Q: What surface does the binder cover on its target, a TerB family tellurite resistance protein from an Anaerolineales bacterium?

Target: MKNPTVVRVTTLSVLTSLVDGQATADELDIMSREISSVFGVAEEEVRGFAQKLTDVYQKKNIAANPVALVKQGQSALGALSGRDRTKTMEIARKVANSGGLEVSEATFLDNLAQYVSRYRR

Starting binder: SSKVSKESMEEMKEQLEENGVPEKAANKFLKKADKKMSHFSKKKQKELFEVLISEFIVLAAVEDDIEEAGELIDELMDLIIEFLEEVEEEEN

Predicted starting complex, target first:
């Protein structure tokens, strides 16, 4: 398994959860379980890494800069294979749908979906 | 440890500078990253550099104090390296 792939996948889910300013416990649960199931990494390892990523991004107020979030998400997706990009977007949508999809999350995911469509071509 | 060529290091430095990371901070980051990742394969080092450079550019754009951005990318680097080492152990 490509270990840098799981770093990128987890980063995208964390960015998605932070788009409206704060990752919830439910979002961390969903991303940890889904990434573990799809990519075969222990759920507790994913959860620990996702929490630490969240802490770093929140210290720097990255959620307050939507352009930075989109650029970071595009960078993570651009480095993935087409199959991994598809799986990553599916996981990010599940994270965003926990507790109801916010407009900012929908806008963020729509931007990333358009970006992915360009690279698939 | 120096599996990354001087040309590649210069290209990454230019990428960081073009995206708002001052030369001194870019040099410090690249030197530290090269040293900390020296035990990884050349392919894995390349993939990790790409991740960490994009992270640093974002941090530099958000953080007014480049020294704070530099400290946070160091923290991210250690966290990512630790995670990858732990994942490899469990796959065995």
């Amino acid at each position: 398994m490509k270990n840098p792939t799981v770093v990128r996948v987890t980063t995208l889910s964390v960015l998605t959860s932070l788009v409206d300013g704060q990752a919830t416990a439910d979002e961390l649960d969903i991303m940890s379980r889904e990434i573990s199931s799809v990519f075969g990494v222990a759920e507790e390892e994913v959860r620990g890494f996702a929490q630490k990523l969240t802490d770093v991004y929140q210290k720097k107020n990255i959620a307050a800069n939507p352009v930075a979030l989109v650029k970071q998400g595009q960078s993570a997706l651009g480095a993935l294979s087409g199959r991994d990009r598809t799986k990553t977007m599916e996981i990010a949508r599940k994270v965003a749908n926990s507790g109801g999809l916010e407009v900012s999350e929908a806008t963020f995911l729509d931007n990333l979906a358009q970006y992915v469509s360009r690279y698939r071509r | 440890s120096s599996k990354v060529s001087k040309e590649s290091m210069e290209e990454m430095k230019e990428q960081l500078e073009e995206n708002g990371v001052p030369e001194k901070a870019a040099n410090k980051f690249l030197k530290k990253a090269d040293k900390k990742m020296s035990h990884f394969s050349k392919k894995k080092q390349k993939e990790l550099f790409e991740v960490l450079i994009s992270e640093f550019i974002v941090l530099a754009a958000v953080e007014d104090d480049i020294e704070e951005a530099g400290e946070l990318i160091d923290e991210l680097m250690d966290l990512i390296i630790e995670f990858l080492e732990e994942v490899e152990e469990e796959e065995n």

A: The 92-residue minibinder lays its third and fourth helices across a mostly helical surface, where nonpolar side chains mix with charged and polar ones. The structures and binding effects described here may be plausible, but they are computed and not measured.

Q: Each variant builds on the baseline, the best design so far. Could L79I boost the binder's affinity for the target?

A: Yes, it is predicted to, and L79I enters the baseline. In the binder's fourth helix, Leu79 rests against the target's Lys52. Isoleucine keeps that contact and also reaches the target's Phe49 and Val56. Branching closer to the backbone probably places its carbons better against this nonpolar patch.

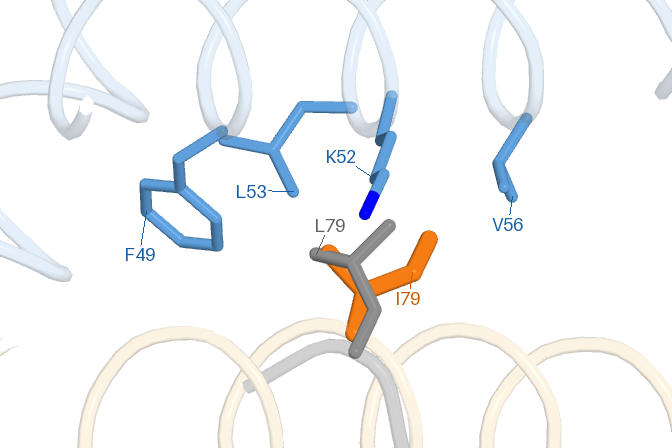
L79I with the old side chain in gray, the new one in orange, and target residues Phe49, Lys52, Leu53 and Val56 in blue. Here and below, any dashes link polar atoms that lie close in one sampled model; the text counts only contacts that most of the models share.

Q: Would you label the variant with V51I and L84F a gain, a loss or neutral?

A: A predicted gain, and both substitutions carry forward. In the third helix, Val51 touches the target's Arg8, whereas isoleucine meets Pro4 and Val7. In the fourth, Leu84 touches the target's Asn3 and Val7, whereas phenylalanine meets Asn3 and Pro4. Larger nonpolar groups plausibly cover the area around Pro4 better, though the credit cannot be divided.

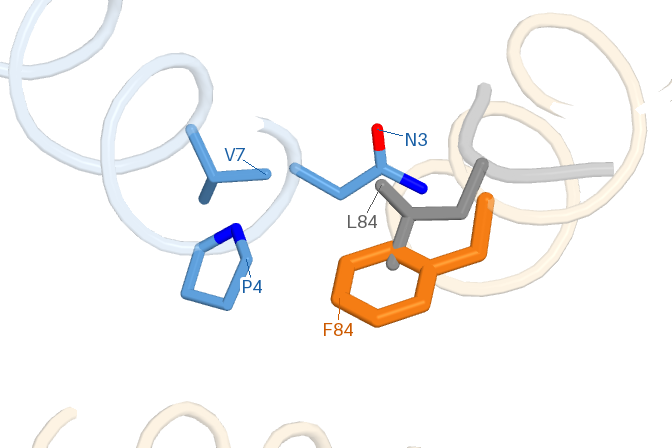
L84F shown with the target's Asn3, Pro4 and Val7.

Q: Does F83W raise, lower or preserve binding?

A: It lowers predicted binding sharply, so the baseline stands. The binder's Phe83 nestles among the target's Val6, Val7, Val41, Glu45 and Phe49. Tryptophan picks up Lys2 but gives up Val7 and Glu45, and the binder's Val87 loses its contacts with Asn3 and Val41. The double ring seems too bulky to sit the same way.

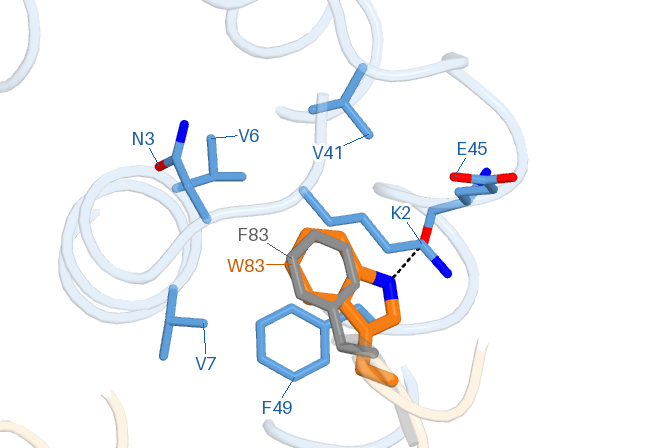
F83W shown with the target's Lys2, Val6, Val7, Val41, Glu45 and Phe49.

Q: I need a binder at least as good as the baseline. Does F83M with E91A clear that bar?

A: No, it is predicted to fall far short. Of Phe83's partners on the target, methionine keeps only Val6 and Phe49, and the binder's Val87 parts from Val41. Position 91 has no lasting contact before or after. The likelier cause is therefore a flexible chain failing to fill the space of a flat ring.

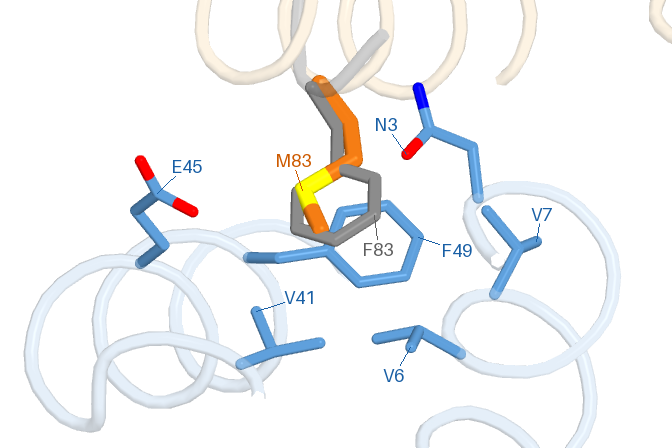
F83M shown with the target's Val6, Val7, Val41, Glu45 and Phe49.

Q: Should I expect L72D to boost binding?

A: No, expect a steep decline. Leu72, in the fourth helix, lies against the target's Lys60 and Ile62. Aspartate forms a salt bridge with Lys60 but loses Ile62. The charge pair apparently cannot repay the lost nonpolar contact and the cost of drawing a carboxylate out of water.

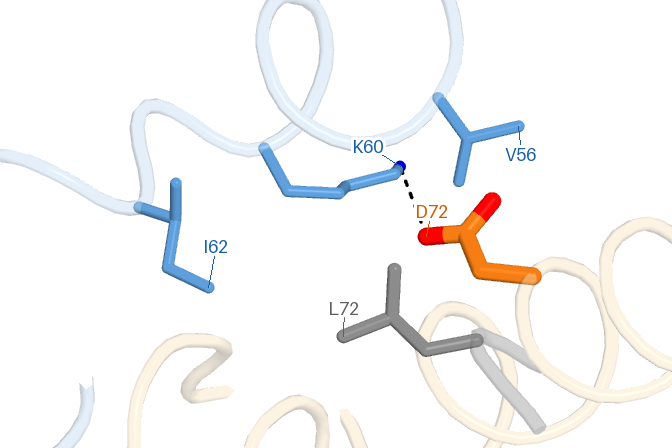
L72D shown with the target's Val56, Lys60 and Ile62.

Q: Could V58Q together with E88Y strengthen binding?

A: No, the pair likely weakens it. Val58, in the third helix, touches the target's Lys71 and Gln72, while glutamine shifts to Gln72 and Ser75. Position 88 only grazes the target's Asn3, as glutamate or as tyrosine. A longer polar chain may suit position 58 poorly, but the effects are not separated.

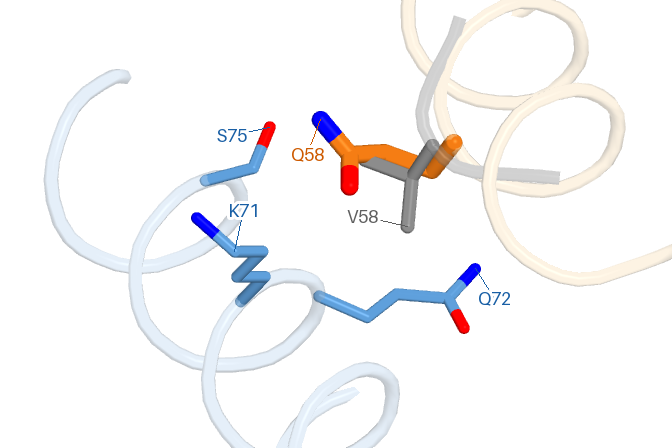
V58Q shown with the target's Lys71, Gln72 and Ser75.

Q: Is the variant with I80T and E90Q a gain, a loss or neutral?

A: A computed gain, and both join the baseline. Ile80 touches the target's Val7 and Phe49, and the smaller threonine keeps only Val7. Glu90 has no stable partner, but glutamine lies against the target's Glu45 and hydrogen bonds to it. The binder's Leu72 also gains Val56, while its Val87 loses Val41. Replacing an acid with a hydrogen bond donor near Glu45 is a plausible explanation, though threonine may contribute.

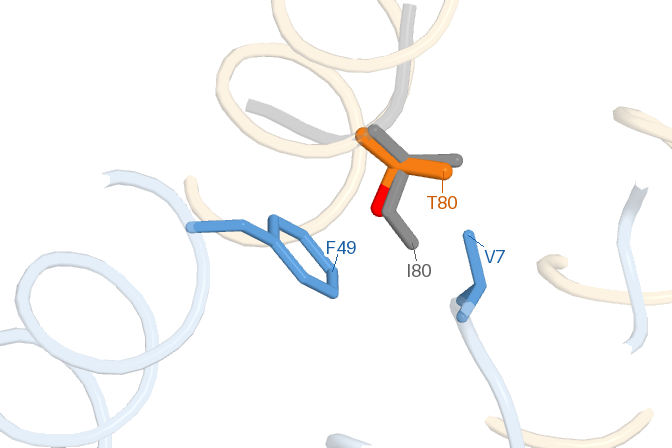
I80T shown with the target's Val7 and Phe49.

Q: Do S54E and E86K together raise, lower or preserve binding?

A: They lower it in the prediction. The binder's Ser54 just brushes the target's Ser75, whereas glutamate forms a salt bridge with Arg8. Glu86 sits near the like charge of the target's Glu45. Lysine touches Glu45 but comes close to the positive Lys52, perhaps trading one repulsion for another. The binder's Leu72 also loses Val56.

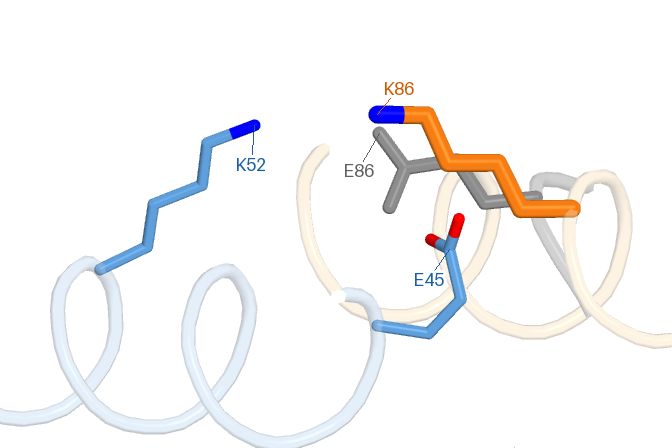
E86K shown with the target's Glu45 and Lys52.

Q: Does E55R with V62K at least match the baseline?

A: No, its modelled binding falls far short. In the third helix, Glu55 makes a hydrogen bond involving the backbone with the target's Gln72, and Val62 rests on Ala68. Arginine merely skims Val7, Thr11, Leu53, Tyr57 and Gln72, and lysine grazes Asn65. The binder's Glu75 also loses its salt bridge to Lys60. Long positive chains seem ill suited to this lysine-rich surface.

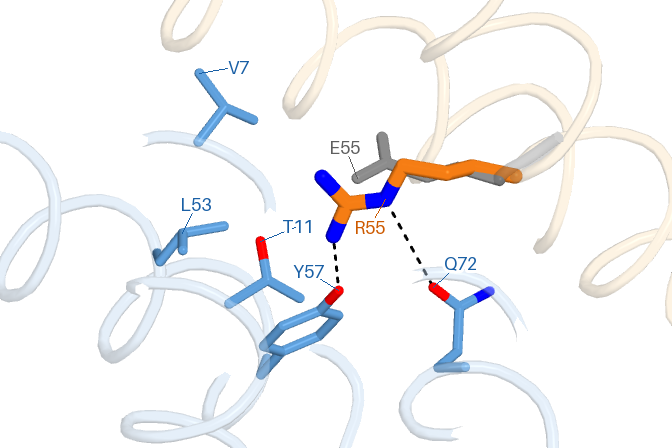
E55R shown with the target's Val7, Thr11, Leu53, Tyr57 and Gln72.

Q: Should I expect a boost from L76Q with F84A?

A: No, expect a large decline. In the baseline, Leu76 touches the target's Val56 and Phe84 covers Pro4. The variant docks differently, with glutamine hydrogen bonding to the target's Ser75 and alanine finding no regular partner. Losing nonpolar contact at both sites probably undermines the original arrangement.

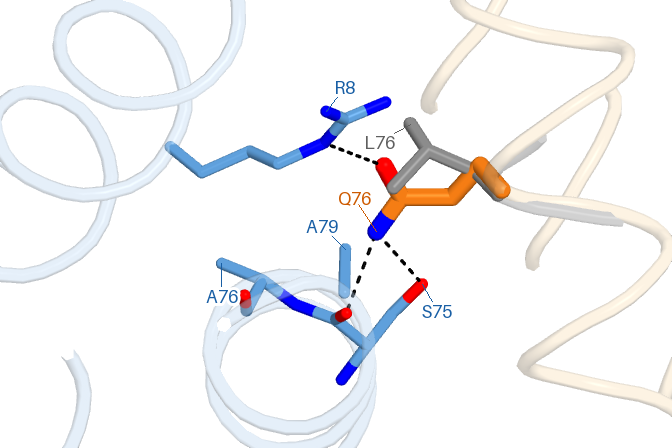
L76Q with the old binder laid onto the new pose, shown with the target's Arg8, Ser75, Ala76 and Ala79.

Q: Could V58A boost affinity?

A: No, binding likely stays level, and the baseline keeps valine. Alanine still touches the target's Lys71 and Gln72. Nearby, the binder's Ser54 gains hydrogen bonds with Ser75 and its Leu59 meets Gln72, while its Leu72 loses Val56 and its Glu75 loses the bridge to Lys60. A small side chain appears sufficient here.

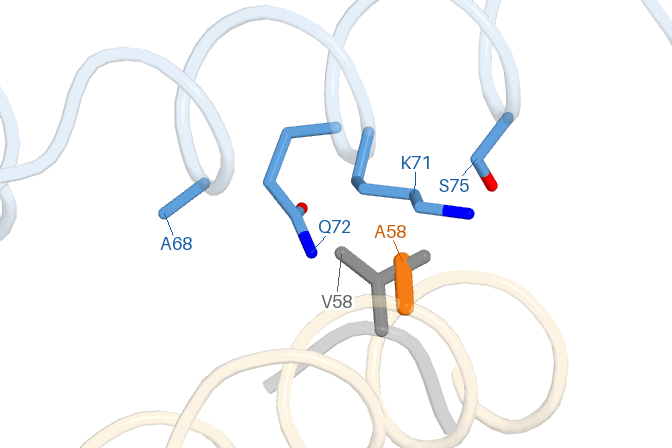
V58A shown with the target's Ala68, Lys71, Gln72 and Ser75.

Q: How would you label E75F with Q90V: gain, loss or neutral?

A: A large predicted loss. The binder's Glu75 touches the target's Val56 and forms salt bridges with Lys59 and Lys60, while Gln90 hydrogen bonds to Glu45. Neither replacement can make those polar interactions. The binder moves to another pose, with phenylalanine at the target's Pro4 and valine at Tyr119, which suggests that one or both polar residues help position it.

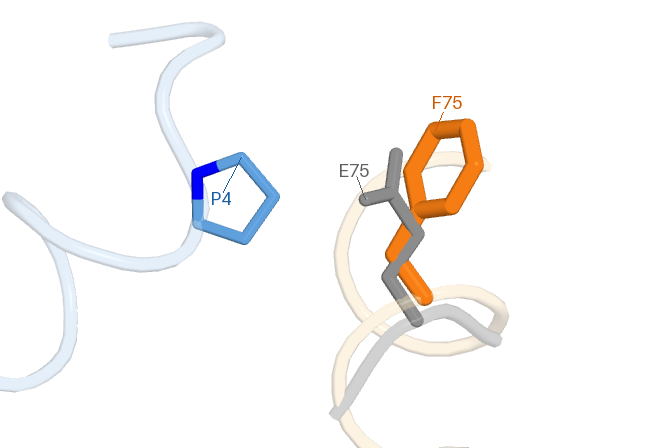
E75F with the old binder laid onto the new pose, shown with the target's Pro4.

Q: Does E68W raise, lower or preserve binding?

A: It greatly lowers computed binding. Glu68, in the fourth helix, has only a glancing contact with the target's Lys60. With tryptophan the binder docks differently, and the new side chain hydrogen bonds to the backbone of the target's Met1 and leans on Lys2. The faint original contact does little to explain so large an effect.

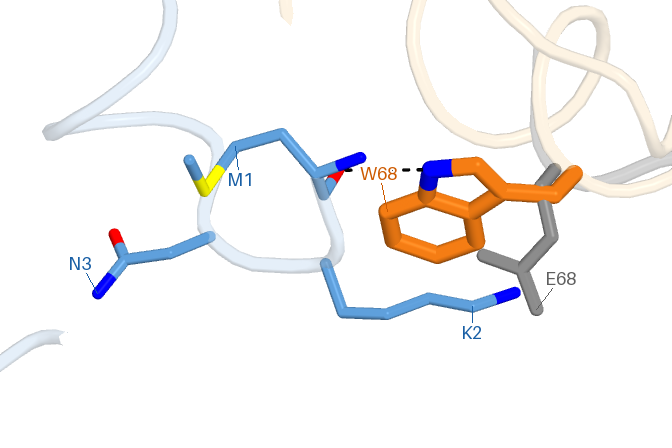
E68W with the old binder laid onto the new pose, shown with the target's Met1, Lys2 and Asn3.

Q: Is the variant with I51E and E55N at least as good as the baseline?

A: No, it is predicted to be far worse. In the baseline, Ile51 meets the target's Pro4 and Val7, and Glu55 hydrogen bonds with Gln72. The variant cannot be placed reliably, so its contacts are unknown. A charge facing that nonpolar patch could be costly, as could the shorter side chain at 55.

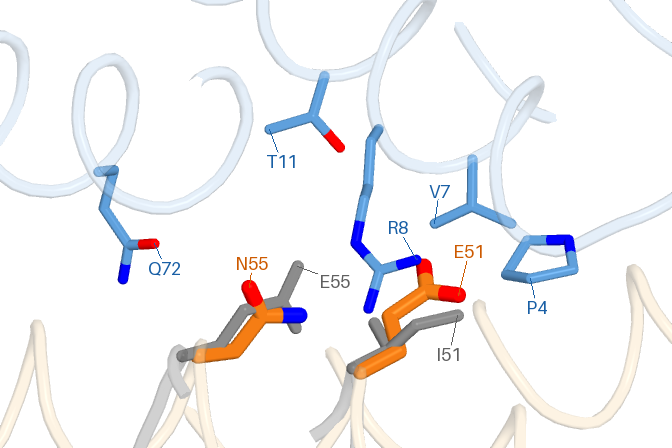
I51E and E55N with the variant laid onto the earlier design's pose, shown with the target's Pro4, Val7, Arg8, Thr11 and Gln72.

Q: Should I expect I51V with Q90E to boost binding?

A: No, expect a steep decline. Both restore starting residues. Valine keeps isoleucine's contacts with the target's Pro4 and Val7, but glutamate at 90 replaces the hydrogen bond to the target's Glu45 with a like charge. The binder's Glu86 now touches Glu45 too, and its Glu75 loses the bridge to Lys60. Crowded acids are a likely cause, though the smaller valine may share the blame.

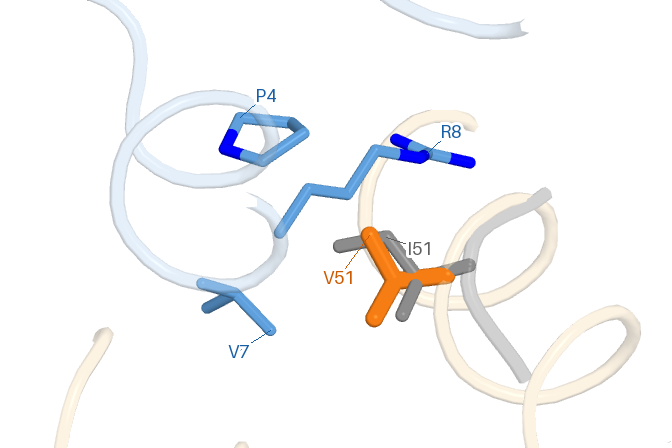
I51V shown with the target's Pro4, Val7 and Arg8.

Q: Could Q90N improve affinity?

A: No, binding likely stays level, so glutamine remains. Asparagine also touches the target's Glu45 and hydrogen bonds to it. The binder's Glu86 is no longer close to that acid, and its Leu72 loses Val56. The neutral amide seems to matter more than its reach.

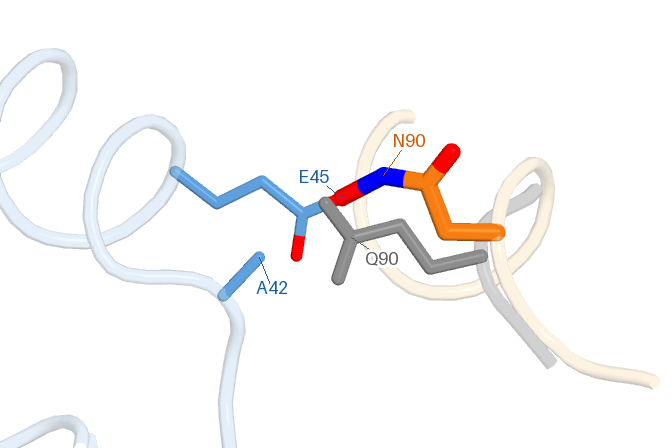
Q90N shown with the target's Ala42 and Glu45.

Q: Is F83Y a gain, a loss or neutral?

A: Neutral in the prediction, so phenylalanine stays. Tyrosine keeps the target's Val6, Val7, Glu45 and Phe49, trades Val41 for Val46, and hydrogen bonds to Thr10. The binder's Glu47 and Glu50 gain salt bridges to Arg8, while its Val58, Val62 and Glu71 lose contacts with Lys71, Ala68 and Lys60, respectively. Alongside the tryptophan and methionine results, this suggests that a single aromatic ring fits best.

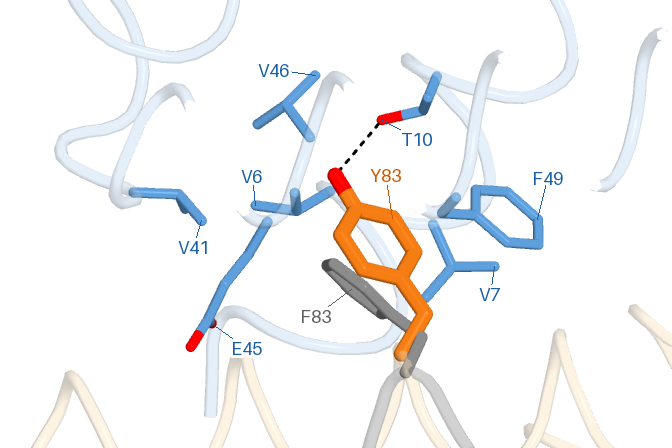
F83Y shown with the target's Val6, Val7, Thr10, Val41, Glu45, Val46 and Phe49.

Q: Which design is best overall?

A: The one carrying V51I, L79I, I80T, L84F and E90Q. It is predicted to bind far better than the starting design, with a confidently modelled interface.

Final binder: SSKVSKESMEEMKEQLEENGVPEKAANKFLKKADKKMSHFSKKKQKELFEILISEFIVLAAVEDDIEEAGELIDELMDITIEFFEEVEEQEN

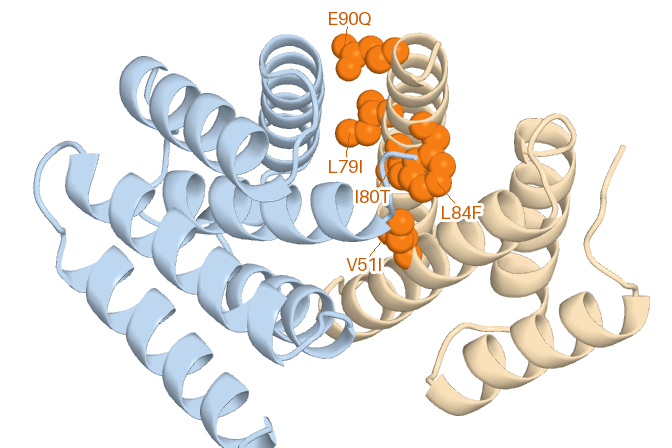
The final complex, with the target in pale blue, the binder in pale orange and the side chains that differ from the start as orange spheres.

Q: What does this target want from a binder?

A: The predictions favor a nonpolar core of well-matched shapes. That means phenylalanine or tyrosine at binder position 83, against the target's Val6, Val7 and Phe49, and isoleucine at 79, beside Phe49 and Lys52. Leucines at 72 and 76 cover the area around Val56 and Ile62, while Ile51 and Phe84 cover Pro4, although 51, 76 and 84 are changed only in pairs. Threonine is accommodated at 80, and valine or alanine serves at 58.

Around that core, they favor the binder's Glu75 facing the target's Lys59 and Lys60, Glu55 facing Gln72, and a neutral amide at 90 facing Glu45, with Glu55 and Glu75 likewise judged only from paired changes. They disfavor tryptophan at 68 or 83, aspartate at 72, and the combinations that put methionine at 83, an acid at 51 or 90, or positive charges at 55 and 62. A new salt bridge alone is no assurance of better predicted binding, especially when it costs a nonpolar contact.